Researcher: Which surface of the target, a bacterial transcriptional repressor, does this 68-residue minibinder cover?

The target sequence is: MKGRKGLLEILREKGYRLTPQRMIVVEAIEASDDHISAEEICDKARAKYPYINMSTVYRTLELLVEQGLVTETDLGGGRSLYHPTMKAQHHHLVCRKCAKVKDIDASVFQRLKDELRSQYGFDADLEHIGIFGTCEDCHD

The starting binder is: SDVMEFVRDIMDDYPGDPEAQRILRALLARLRRLKAQGYSPEQMKRIDRAAFQEALKALRRLRRRARQ

Modelled complex:
Amino acid sequence: MKGRKGLLEILREKGYRLTPQRMIVVEAIEASDDHISAEEICDKARAKYPYINMSTVYRTLELLVEQGLVTETDLGGGRSLYHPTMKAQHHHLVCRKCAKVKDIDASVFQRLKDELRSQYGFDADLEHIGIFGTCEDCHD
Amino acid sequence: SDVMEFVRDIMDDYPGDPEAQRILRALLARLRRLKAQGYSPEQMKRIDRAAFQEALKALRRLRRRARQ
């Protein structure tokens, strides 16, 4: 047995039919080093099979999200980004103007976590935080 | 079109659910009317993105109903 199961193996074990198109979509998701949109997944998948459509992409994403295998980050405005749930967790800075996403190290929030404990007696679980604002390129 | 195919795929998952069929048929009818209006390719891209999001919201609502 491999040291870590891929998303395709997990889906097969759960009894889902893995068409060639679905396999290519899942591969595009797993190959991403960063968060990826449904449109970007479709573009990457079409490099291998040009007739892949957004229906296949959205159906595959919803299956993976429902099974807890992919995490959806809601950017607002009807846009979402996706990443495999088992990848290293990152916090996000999201620009409201251009929608660019920047991953930041969890250590950035250590002082906040410490203050919540010391001042409010609250042990915060800061595992996946999105902070919305305006990036350097979009500042006045 | 890709978004109409997506909606029809959702309909196939709920064949014995009259409410699901009604909601999804109304969406299909609206999309057909929008497509017939002769929007520019760029306008249609925005319309398609919004339509996919609307269909996704419908799917999530139908899944929540099925769990009750």
């Amino acid at each position: 047995m491999k040291g870590r199961k891929g998303l395709l193996e997990i889906l097969r074990e759960k009894g889902y039919r893995l068409t060639p198109q679905r396999m290519i979509v899942v591969e595009a998701i797993e190959a991403s080093d960063d968060h990826i949109s449904a449109e970007e997944i479709c573009d990457k998948a079409r490099a291998k099979y040009p007739y892949i459509n957004m229906s296949t992409v959205y159906r595959t994403l919803e299956l993976l999200v429902e099974q807890g295998l992919v995490t959806e980050t809601d950017l607002g405005g009807g846009r979402s980004l996706y990443h495999p749930t088992m990848k290293a967790q990152h916090h996000h800075l999201v620009c409201r103007k251009c929608a660019k996403v920047k991953d930041i190290d969890a250590s950035v929030f250590q002082r906040l976590k410490d203050e919540l404990r010391s001042q409010y007696g609250f042990d915060a679980d800061l595992e996946h935080i999105g902070i919305f604002g305006t990036c350097e390129d979009c500042h006045d | 079109s890709d978004v109409m195919e997506f909606v029809r795929d959702i309909m196939d998952d709920y064949p014995g659910d009259p409410e699901a069929q009604r909601i999804l048929r109304a969406l299909l009818a609206r999309l057909r009317r929008l497509k017939a209006q002769g929007y520019s390719p760029e306008q249609m891209k925005r319309i398609d993105r919004a339509a996919f999001q609307e269909a996704l919201k419908a799917l999530r609502r139908l899944r929540r109903r099925a769990r009750q």

Modeller: It covers a helical surface bearing methionine, tyrosine, arginine and several glutamates, along with neighbouring strands and a loop with two glycines. Every structure and binding effect here comes from computation, with nothing measured.

Researcher: In the first round, do the binder mutations Glu5 to Gly and Ala50 to Val favour binding or disfavour it?

Modeller: They are predicted to favour it greatly, and this variant becomes the reference, our best design so far. The starting binder has no reliable placement on the target. Now Gly5, in helix 1, grazes target Arg59, while Val50, in helix 3, brushes target Gly77 and Gly78. These light contacts hardly explain the gain, and neither mutation can be credited alone.

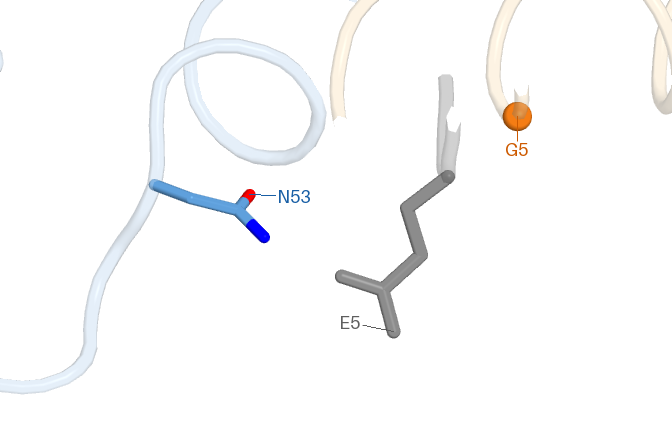
Binder Glu5 to Gly near target Asn53, with the old side chain gray, the new residue orange and the target blue. Dashes in these pictures mark polar contacts in a single prediction; some don't hold up in repeat predictions, and the text doesn't count them.

Researcher: Would the binder bind better or worse after Arg60 to Lys?

Modeller: Far worse, the prediction says. Arg60, in helix 3, rests against target Glu62 and forms salt bridges with both Glu62 and Glu72. Lysine keeps the charge, yet no dependable binding arrangement emerges. Arginine's broad guanidinium group may be needed to span the two carboxylates.

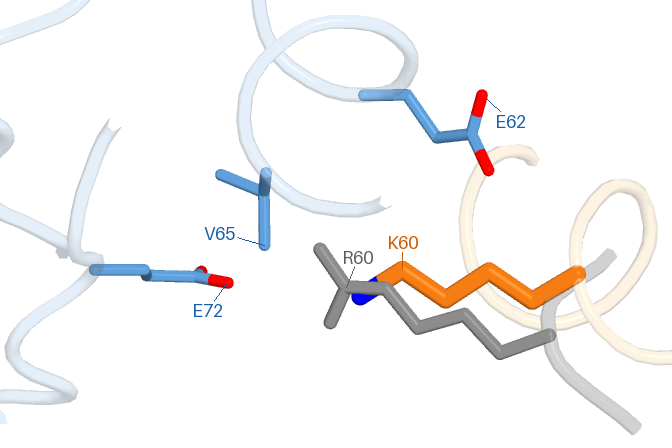
Binder Arg60 to Lys, with target Glu62, Val65 and Glu72.

Researcher: Would the Leu62 to Ala variant bind better or worse than the reference?

Modeller: Better, as modelled, so Ala62 is carried forward. This binder position in helix 3 makes no lasting target contact with either side chain, so the contacts leave the gain unexplained.

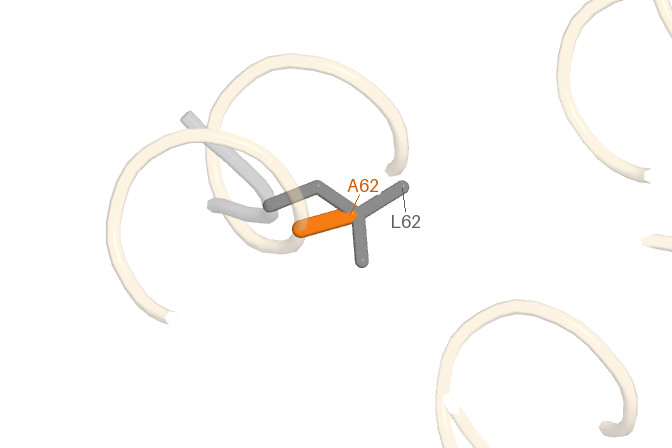
Binder Leu62 to Ala, with no target residue near enough to draw.

Researcher: Does Arg49 to Gln favour binding or disfavour it?

Modeller: It favours predicted binding and joins the reference. Arg49, in helix 3, forms a salt bridge with target Glu39 and lies against Gly78 and Arg79, bringing two positive charges together. Glutamine hydrogen-bonds to Glu39 and still touches Gly78, probably preserving a useful polar link without the repulsion.

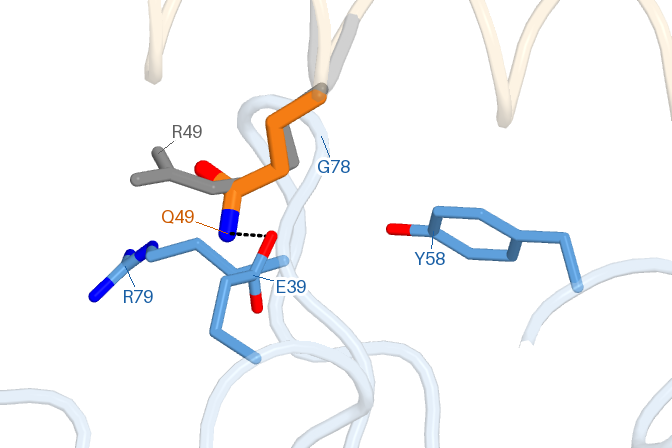
Binder Arg49 to Gln, with target Glu39, Gly78 and Arg79.

Researcher: Would binding be better or worse after Phe6 to Trp and Phe52 to Trp together?

Modeller: Much worse, by prediction. Phe6, in helix 1, sits against target Ser55, Tyr58 and Arg59, while Phe52, in helix 3, meets Met54, Ser55 and Tyr58. With both enlarged, the binder has no convincing placement. The indole rings may crowd this shared patch, though either could be responsible.

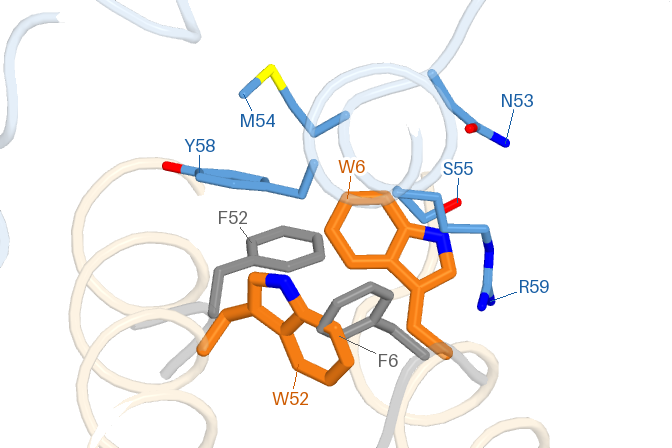
Binder Phe6 to Trp and Phe52 to Trp, overlaid on the earlier pose beside target Met54, Ser55, Tyr58 and Arg59.

Researcher: Would a variant with Gln49 to Arg and Phe52 to Arg bind better or worse than the reference?

Modeller: It is expected to bind far worse, and its position on the target becomes uncertain. It undoes the helpful glutamine beside target Glu39 and puts a charge where a ring meets Met54 and Tyr58. Both mutations may contribute.

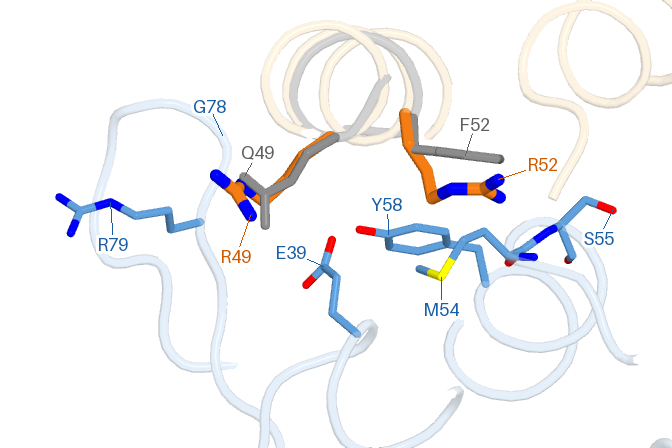
Binder Gln49 to Arg and Phe52 to Arg, overlaid on the earlier pose beside target Glu39, Met54, Tyr58 and Arg79.

Researcher: Do Phe6 to Gly and Asp9 to Asn favour binding or disfavour it?

Modeller: They strongly disfavour computed binding, leaving no trustworthy complex. Glycine removes the ring lying against target Tyr58 and Arg59, and may loosen helix 1. Asparagine removes the charge behind Asp9's salt bridge to Arg59. Their effects cannot be separated here.

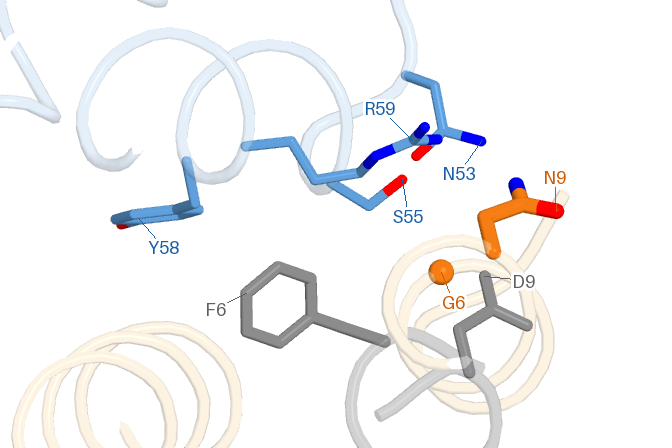
Binder Phe6 to Gly and Asp9 to Asn, with target Ser55, Tyr58 and Arg59.

Researcher: Would the binder do better or worse after Arg60 to Leu?

Modeller: Far worse in the prediction, with no settled placement. Leucine is short and nonpolar, so it cannot replace the salt bridges to target Glu62 and Glu72.

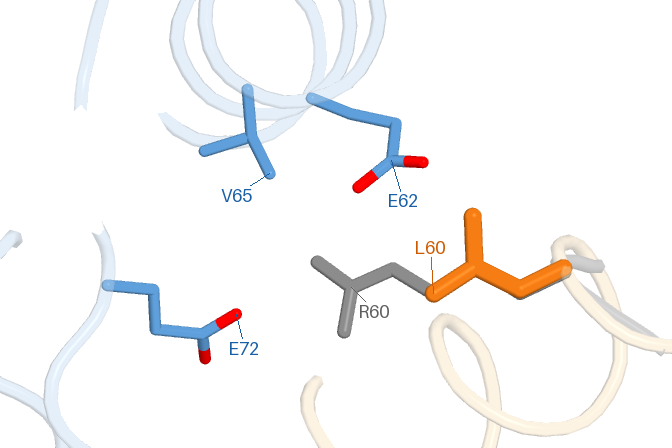
Binder Arg60 to Leu, overlaid on the earlier pose beside target Glu62, Val65 and Glu72.

Researcher: How would the Leu56 to Tyr variant compare with the reference?

Modeller: Its predicted binding is much worse. Leu56, in helix 3, nestles against target Tyr58 and Glu62. Tyrosine keeps both contacts and adds Tyr82, while binder Arg63 gains packing against Glu62. However, binder Gln53 loses its hydrogen bond to Tyr82, and Gln49 loses its hydrogen bond to Glu39 and its contact with Gly78. The larger ring seems to disturb the surrounding polar links.

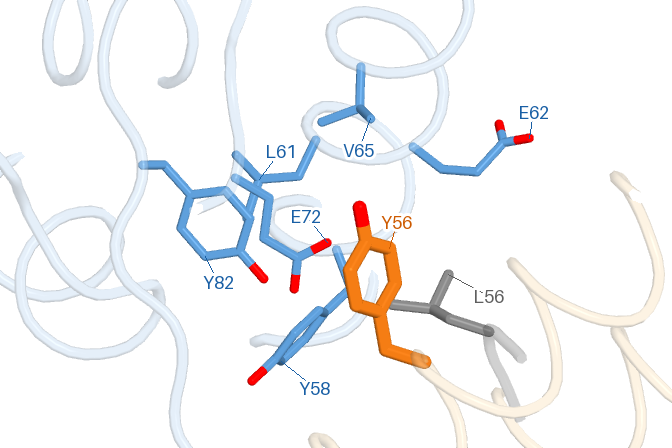
Binder Leu56 to Tyr, with target Tyr58, Glu62 and Tyr82.

Researcher: Do Phe52 to Arg and Leu59 to Met favour binding or disfavour it?

Modeller: They heavily disfavour it, as modelled, and no clear binding arrangement remains. Leu59, in helix 3, leans on target Glu62 in the reference. Losing Phe52's packing against target Met54 and Tyr58 is a plausible cause, but the methionine's share is unknown.

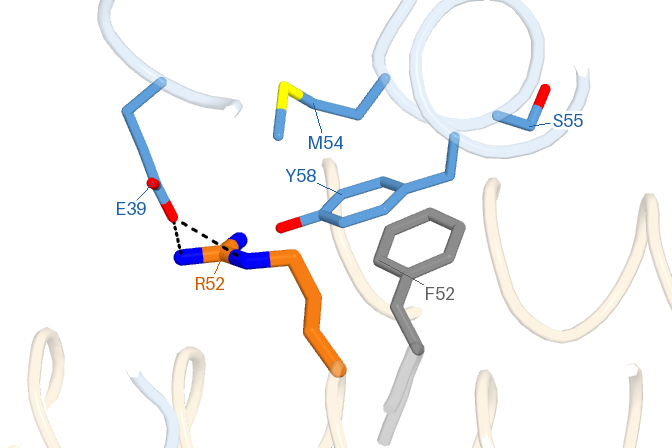
Binder Phe52 to Arg, with target Glu39, Met54, Ser55 and Tyr58.

Researcher: Would binding be better or worse after Phe52 to Leu alone?

Modeller: Far worse, according to the prediction, and the binder cannot be placed reliably. Leucine is still hydrophobic, which suggests that target Met54, Ser55 and Tyr58 call for the reach and flat face of a phenyl ring.

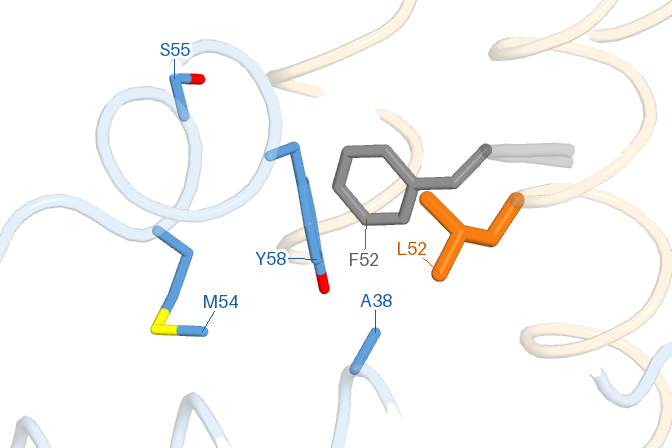
Binder Phe52 to Leu, with target Met54, Ser55 and Tyr58.

Researcher: Would the Arg60 to Gln variant bind better or worse than the reference?

Modeller: It is computed to bind much worse, with no well-defined complex. Glutamine can donate hydrogen bonds but has no charge. Taken with lysine and leucine, this suggests that target Glu62 and Glu72 favour arginine's charge and shape together.

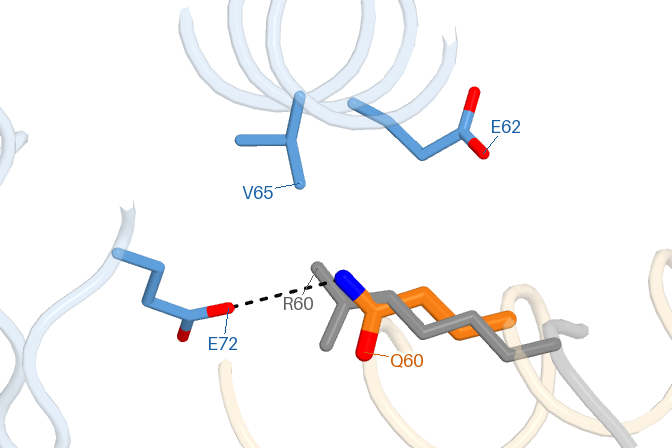
Binder Arg60 to Gln, with target Glu62, Val65 and Glu72.

Researcher: Does Phe6 to Pro favour binding or disfavour it?

Modeller: It sharply disfavours predicted binding and leaves the placement unresolved. Proline gives up the aromatic packing against target Ser55, Tyr58 and Arg59. Lacking a backbone amide hydrogen, it may also distort helix 1.

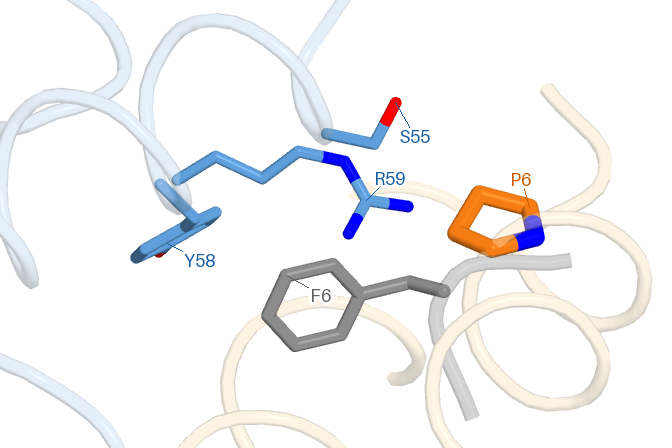
Binder Phe6 to Pro, overlaid on the earlier pose beside target Ser55, Tyr58 and Arg59.

Researcher: Would the binder bind better or worse after Gln53 to Asn?

Modeller: Far worse, as computed. Gln53, in helix 3, touches target Gly78 and hydrogen-bonds to Tyr82. Asparagine, one carbon shorter, bonds to Gly78's backbone instead. Binder Asp2 and Gln49 lose their hydrogen bonds to target Asn53 and Glu39 respectively, and binder Arg46 approaches the similarly charged target Arg79. A new salt bridge from binder Lys57 to target Asp74 apparently cannot compensate.

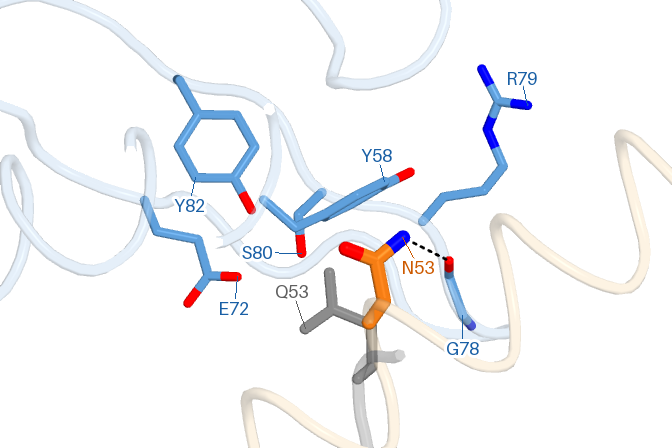
Binder Gln53 to Asn, with target Gly78, Arg79 and Tyr82.

Researcher: Would the Gly5 to Lys variant bind better or worse than the reference?

Modeller: Its expected binding is much worse. Where glycine only skims target Arg59, lysine brings a positive charge close. Binder Arg46 gains a hydrogen bond to target Gly77's backbone but nears Arg79, and binder Gln49 loses contact with Gly78. Repulsion is plausible, though size may also matter, given the starting design's poor showing with glutamate here.

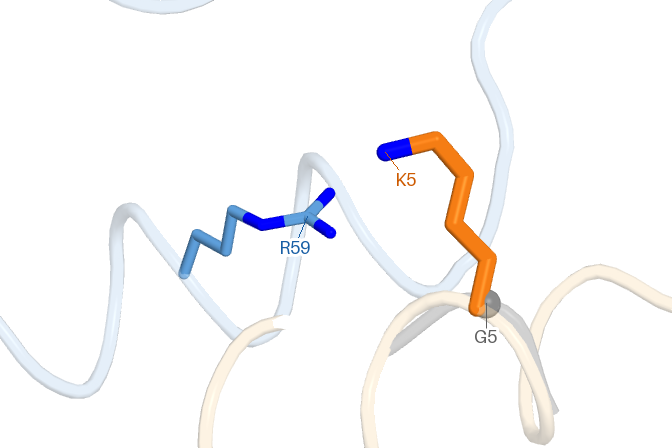
Binder Gly5 to Lys, with target Arg59.

Researcher: Does Val50 to Tyr favour binding or disfavour it?

Modeller: It is predicted to disfavour it. Valine lightly touches target Gly77 and Gly78, whereas tyrosine finds no consistent contact, and binder Gln49 no longer rests against Gly78. The ring may be too bulky beside this loop.

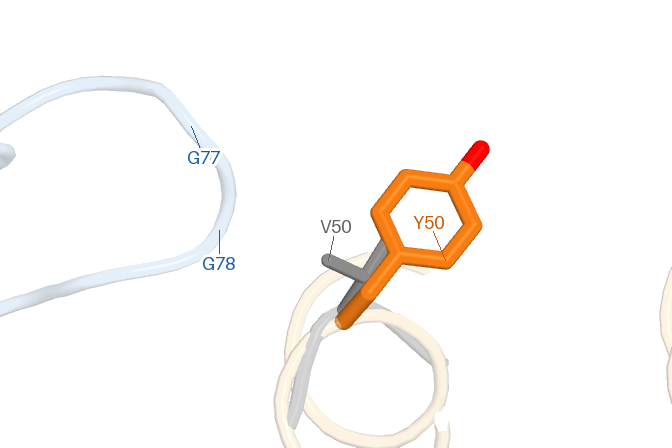
Binder Val50 to Tyr, with target Gly77 and Gly78.

Researcher: Would binding be better or worse after Phe6 to Ile?

Modeller: Far worse, as modelled, with no dependable placement. Isoleucine is hydrophobic, but its branched shape probably cannot cover target Ser55, Tyr58 and Arg59 as the flat ring does.

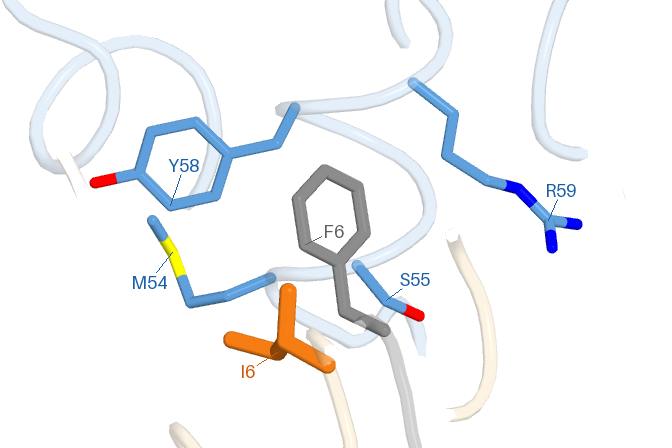
Binder Phe6 to Ile, with target Ser55, Tyr58 and Arg59.

Researcher: Which design ranks best overall?

Modeller: The one carrying Glu5 to Gly, Arg49 to Gln, Ala50 to Val and Leu62 to Ala. Its interface is confidently modelled, and its predicted binding is far better than the starting design's.

Its sequence is: SDVMGFVRDIMDDYPGDPEAQRILRALLARLRRLKAQGYSPEQMKRIDQVAFQEALKALRRARRRARQ

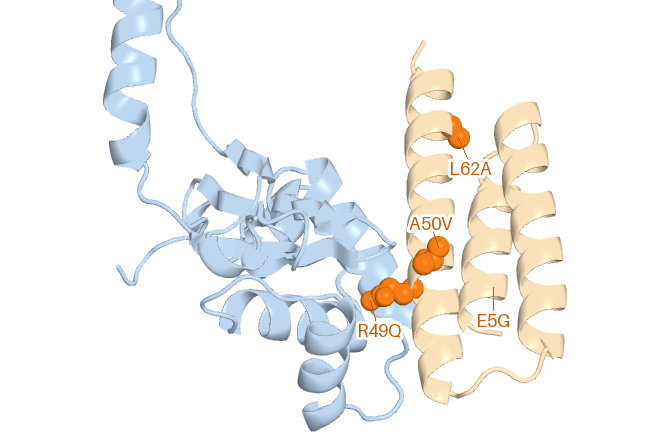
The final complex, with the target pale blue, the binder pale orange and side chains that differ from the start as orange spheres.

Researcher: What does this target want from a binder?

Modeller: The predictions favour phenylalanines at binder positions 6 and 52 around target Ser55 and Tyr58, with leucine at 56 alongside. They favour arginine at 60 to bridge target Glu62 and Glu72, and glutamines at 49 and 53 to hydrogen-bond with target Glu39 and Tyr82.

Other modelled contacts are not tested individually. Binder Asp2 hydrogen-bonds to target Asn53 and Ser55, binder Asp9 pairs with target Arg59, and binder Leu59 lies against target Glu62. Binder Arg63 pairs with target Glu62 and Glu66, and binder Arg67 with the latter.

Small residues seem to suit binder positions 5 and 50. The predictions argue against positive charges beside target Arg59 or Arg79, tyrosine at binder position 50 or 56, and even conservative swaps that sacrifice a phenyl ring, Arg60's guanidinium or Gln53's reach.